Engineer: How does a minibinder satisfy exposed strand edges, hydrophobic patches and scattered positive charges at one site? The target is a 3-hydroxyacyl-CoA dehydrogenase NAD binding domain-containing protein from leotiomyceta.

Target: MSLSAIKTVGVIGTGVIGSSWIALFLSKGLRVIVTDPNPEAPEKLSKFLADVWPSLERNGPERLEFKRKLFARLDQRTPADTVICSSSSGIPSSQFISECQRHPERILIGHPFNPPHVVPLVEVVPHPGTEPKHVMKAMEFYRSLGREPVLVAEECPGFVGNRLQGALLCEAYSLVSRGVISASDLDLVMTSALGLRWALTGPLTTNSLGAGGSFHALLKHLGPAMVEWREDMDKHRFNFKANEVASLVERVEKLEETLDVRDLQRKRDAALIELLKMKAQAGFH

Starting binder: MKTQTFDEPYKDEDGNDRVTKFVLQEVDDELPKEADPELFFRDDKDLTPEEQVEFWANLLKDIFGK

Predicted structure:
Amino acid sequence: MSLSAIKTVGVIGTGVIGSSWIALFLSKGLRVIVTDPNPEAPEKLSKFLADVWPSLERNGPERLEFKRKLFARLDQRTPADTVICSSSSGIPSSQFISECQRHPERILIGHPFNPPHVVPLVEVVPHPGTEPKHVMKAMEFYRSLGREPVLVAEECPGFVGNRLQGALLCEAYSLVSRGVISASDLDLVMTSALGLRWALTGPLTTNSLGAGGSFHALLKHLGPAMVEWREDMDKHRFNFKANEVASLVERVEKLEETLDVRDLQRKRDAALIELLKMKAQAGFH
Amino acid sequence: MKTQTFDEPYKDEDGNDRVTKFVLQEVDDELPKEADPELFFRDDKDLTPEEQVEFWANLLKDIFGK
């Protein structure tokens, strides 16, 4: 299909996410111009490009005041027809564009999932003033790179993916910390059932299939039970209190002691690439 | 400001060996290390590939006042 006419991309930042993006862009033949304060960036990036699964470290949370200053500078200094996509995780662009005096309508979120060269989802999140033409251009750009952009039409905390993950994780934390299930068996529930099917058919489609193709019938049948489950979940919420965290950590650390993290990441990423090829051949998204 | 340019190999959709450009510019310490990346792009103009690289490299330098 027709691909974006964009052949050159500017990147500010070569941290974990930035390096993954750069690797993807280069693999697709884009010219990439990068600005980075880290003097080791060329050696680190060269190693990443040679390795499929580099070791990743995360730094502290993103700072809003820095973003406001950076975006005011980007807005002032870049040509008006330049689309600017922040890879910000969970912070909508409306929170950091207040000092953009020229063309804030070209600024939006393109939130990838780690690592972005393997995991194809990009959440495209406009702010109320973002013009549709810039949203469309960002969607086309990500699609041309073989990504799966989705439009998050209204800003909300955590966008969509992180909110769903948070909901799942809080319940998982409650179940494990209370000893309802072990950490390793909790993971098996996901990898052997729920996550396995959801890799092929999303939760809403999977629900429809389970009810003979009728989502409405599913809601009528299962809804009352789900209300009861939610009420019990509310009674047993994981509240991140010190004793809850200590109990959870103790149980998860036993699982962690058996993990070779680098090897597992490498195997998972390789398996994901093969799964994506199979999905394309079989007609799945 | 320190600028390094690399020729980066890639394979096109047909499996043919190709080369693209990667330019890395070191800036001062104002940028937090490991920050989430900011991406920016526009439609190509009537410029040669070399002119595109120079335009973008100068643009990035100008953003940081170097």

Analyst: It pairs its strands with the target's, covers the patches with nonpolar side chains and meets the charges with acidic ones. All structures and binding changes here are computed, not measured. Each candidate is compared with the baseline, the best design so far.

Engineer: Does E8I+P32W make the binder less sticky?

Analyst: Yes, it is predicted to be less sticky. Binder E8 originally touches target L26, and binder P32 meets target F66. The candidate has no reliable pose, so the cause is unclear.

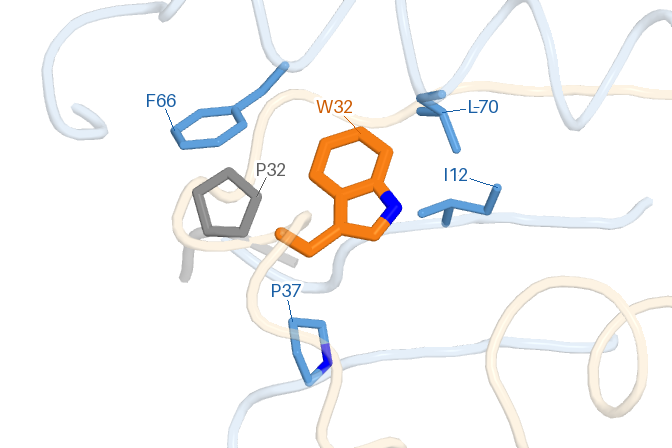
P32W, old side chain gray and new orange, with target I12, P37, F66 and L70 in blue. Throughout, dashed lines are the polar contacts of just the one model drawn; a bond that most other predictions lack is treated as absent in the text.

Engineer: What would you expect A35T to do to binding?

Analyst: Probably nothing, by the prediction. This loop alanine has no steady contact, and threonine only grazes target G13 and R63. The baseline stays.

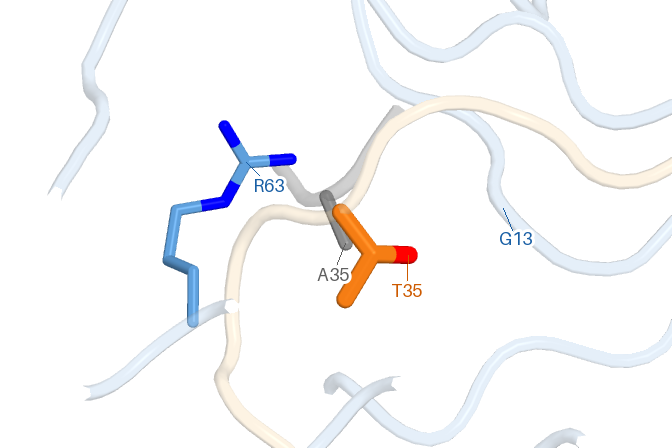
A35T beside target G13 and R63.

Engineer: Evaluate the effect of L39G on affinity.

Analyst: Predicted affinity decreases. The leucine rests against target V11, W21 and F25 while its backbone pairs with C85. Glycine gives no dependable pose, probably because it empties that patch and loosens the strand.

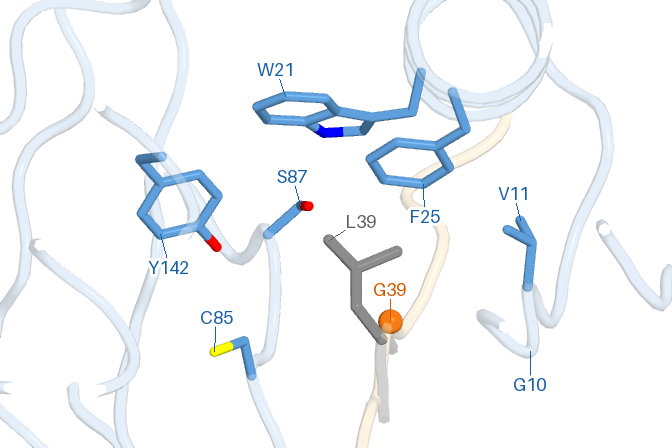
L39G among target V11, W21, F25 and C85.

Engineer: Is K33M+L59Y predicted to bind more strongly?

Analyst: No, it is predicted to bind more weakly. Binder K33 has no steady partner, while L59 lies against target T78 and P79. Tyrosine might crowd that loop, but the pose is uncertain and neither change is isolated.

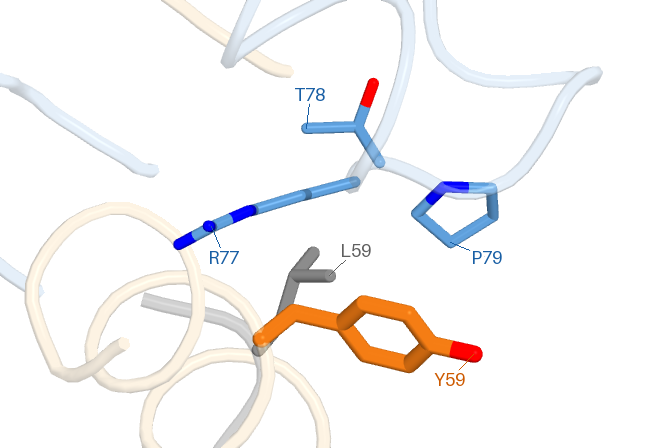
L59Y beside target R77, T78 and P79.

Engineer: Does F41V improve complementarity?

Analyst: No, modelled binding worsens. The ring reaches from a binder strand to target I6, V83, C85, A138 and F141. Valine is presumably too short to span them, though no trustworthy pose confirms it.

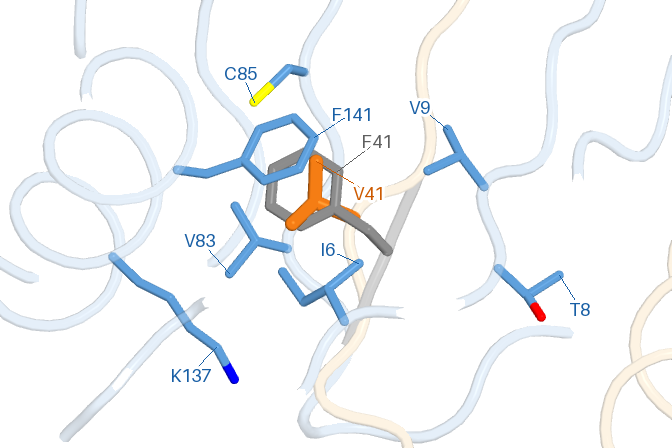
F41V among target I6, V83, C85 and F141.

Engineer: How would binding shift with F40Y?

Analyst: It is expected to weaken. Binder F40 sits against target G10, V11, I12, T82 and I84. The candidate cannot be placed reliably, but a hydroxyl may be hard to accommodate in this largely nonpolar pocket.

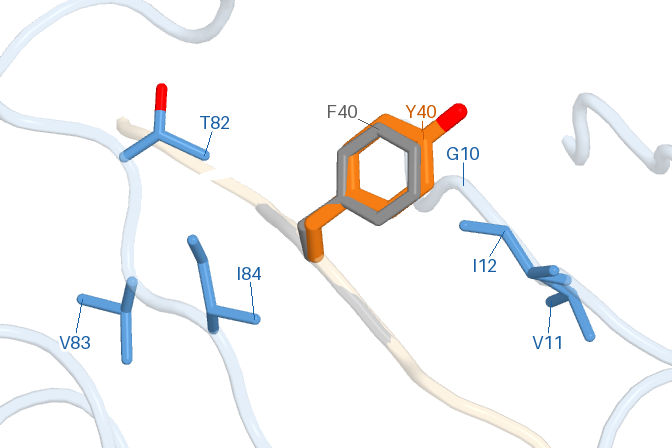
F40Y among target G10, I12, T82 and I84.

Engineer: Does F22L make the binder less sticky?

Analyst: No, it is predicted to be stickier, and becomes the baseline. On this strand, phenylalanine contacts target I22, L26, V32, V34 and L45. Leucine keeps L26 and V32 and adds P42, which binder E8 now touches too. Shape may matter more than bulk here.

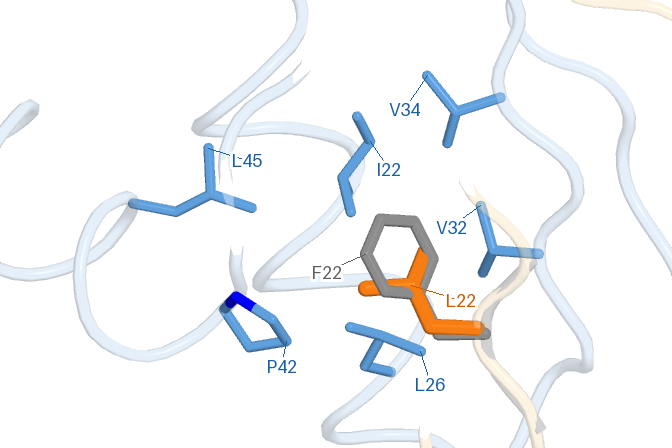
F22L among target I22, L26, V32 and P42.

Engineer: What would you expect from K21F+L31I?

Analyst: Much weaker predicted binding. Binder K21 pairs its backbone with target V32, and the binder's helical L31 contacts target I12, P37 and F66. Isoleucine's branching may strain the helix, but no reliable pose emerges, and either change could be responsible.

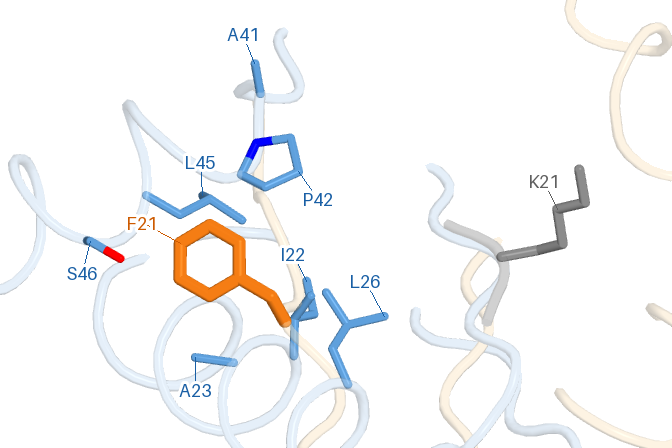
K21F laid onto the earlier design's pose, near target I22, L26, P42 and L45.

Engineer: Evaluate the effect of F40L.

Analyst: Predicted affinity increases greatly, and F40L joins F22L in the baseline. Leucine keeps the backbone bond to target G10 and the packing with I12 and I84, trading packing on G10 for T82. The pocket seems to prefer a compact aliphatic group to either ring. Elsewhere, binder D36 gains a salt bridge to target K67 and binder Q52 a hydrogen bond to target T8, while binder D43 loses its bridge to target K137.

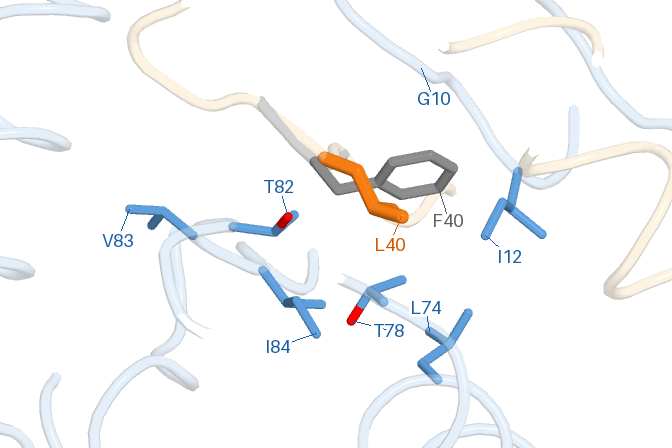
F40L among target G10, I12, T82 and I84.

Engineer: Is E38D+Q52F predicted to bind more strongly?

Analyst: No, far more weakly in the prediction. On the strand, aspartate keeps glutamate's contacts, including the salt bridge to target K67. On the helix, phenylalanine still touches target T8 but cannot make glutamine's hydrogen bonds to T8 and R31. Binder D36 also loses its bridge to target K67. These polar losses may contribute, but the two changes cannot be separated.

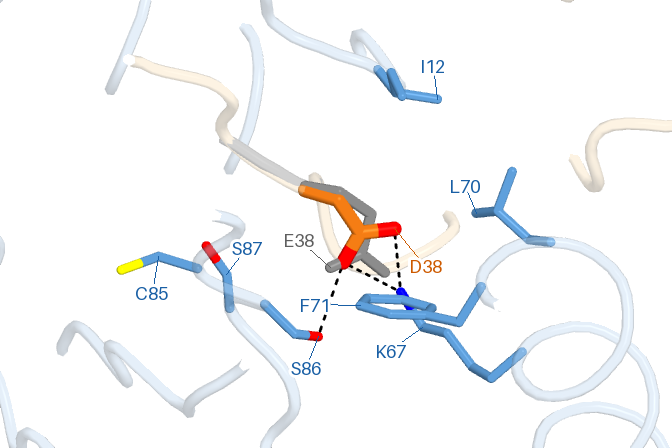
E38D among target I12, K67, F71 and S86.

Engineer: Does L22M improve complementarity?

Analyst: No, computed binding worsens. Methionine keeps target L26 but exchanges V32 and P42 for V34 and L45, both of which phenylalanine also reaches. Leucine's shorter, branched shape may seat the strand better than either.

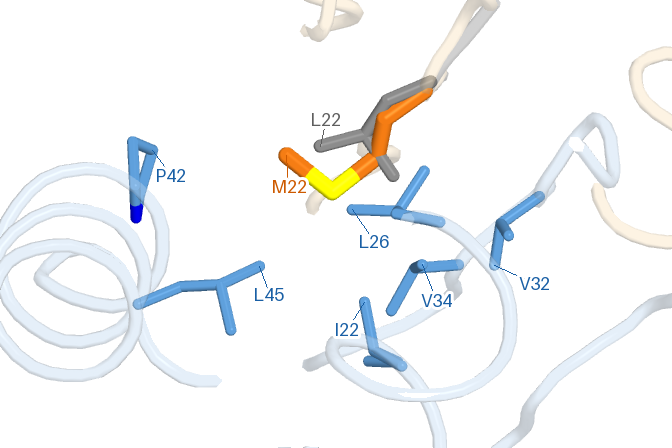
L22M among target L26, V32, V34, P42 and L45.

Engineer: How would binding shift with F64L?

Analyst: It is expected to weaken. Near the end of the binder's last helix, F64 covers target I12, T35, L70 and L74. Leucine retains only I12 and T35, suggesting that the ring is needed to reach the target helix.

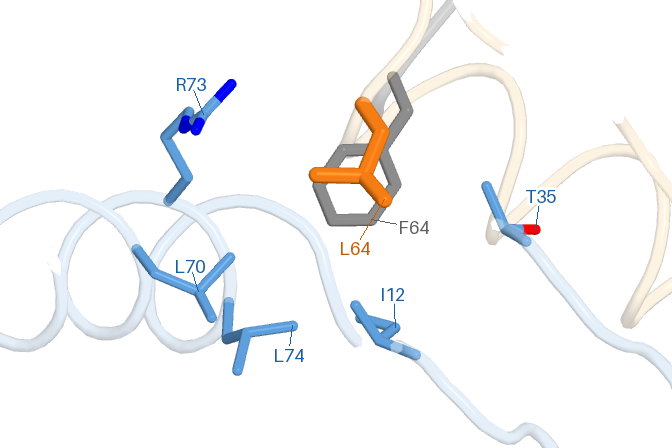
F64L among target I12, T35, L70 and L74.

Engineer: Does D43E+D62K make the binder less sticky?

Analyst: Yes, less sticky in the model. Binder loop residue 43 goes from brushing target A5 and K137 to touching L3. Lysine at binder position 62 keeps the backbone hydrogen bond to target R77 but loses the salt bridge. A positive charge beside arginine is a plausible cost, though it is not tested alone.

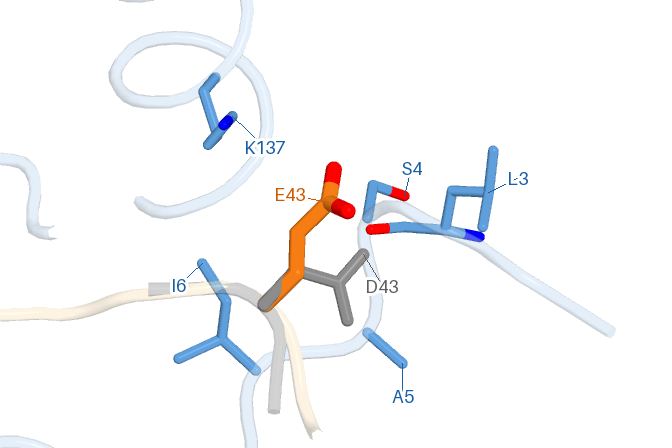
D43E near target L3, A5 and K137.

Engineer: What would you expect E8V+P32V to do?

Analyst: Probably strengthen binding, by the prediction, so both are kept. Binder V8 retains target L26 and P42 without putting a charge against them. Binder residue 32 leaves target F66 for I12 and T35. Its neighbors shift too: binder L31 moves to target K69 and L70, and binder K33 meets target P37. Valine may permit a repacking for which the tryptophan of E8I+P32W is too bulky, but neither change earns the credit alone.

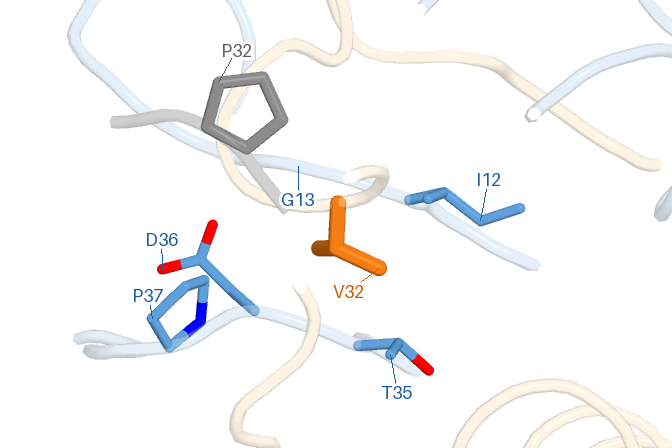
P32V, with the old binder laid onto the new pose, near target I12, T35 and P37.

Engineer: Which design is best overall?

Analyst: The one carrying E8V+F22L+P32V+F40L, which has a confidently modelled interface and far better predicted binding than the start.

Final binder: MKTQTFDVPYKDEDGNDRVTKLVLQEVDDELVKEADPELLFRDDKDLTPEEQVEFWANLLKDIFGK

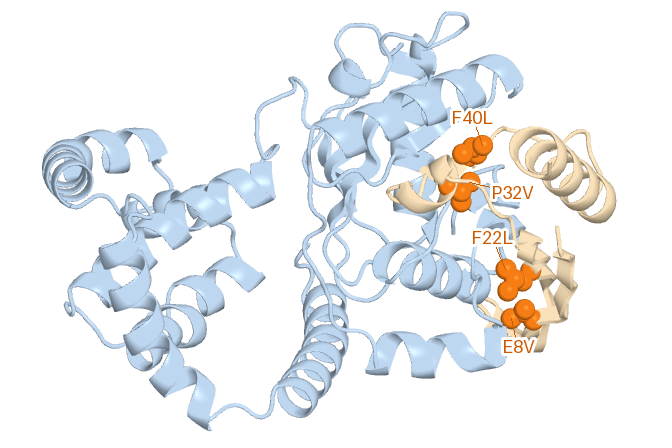
The final complex, target pale blue and binder pale orange, with side chains that differ from the start as orange spheres.

Engineer: What does this target want from a binder?

Analyst: The predictions favor backbone pairing through binder residues 21 to 25 and 38 to 41, with nonpolar side chains sized to each pocket: leucine at 22, 39 and 40, and phenylalanine at 41 and 64. Valines at 8 and 32 are favored as a pair.

With less certainty, they favor keeping binder D36 and E38 near target K67, binder Q52 near target T8 and R31, and binder D62 near target R77. On the binder, they disfavor rings at 22 or 40, methionine at 22, glycine at 39, and smaller side chains at 41 or 64.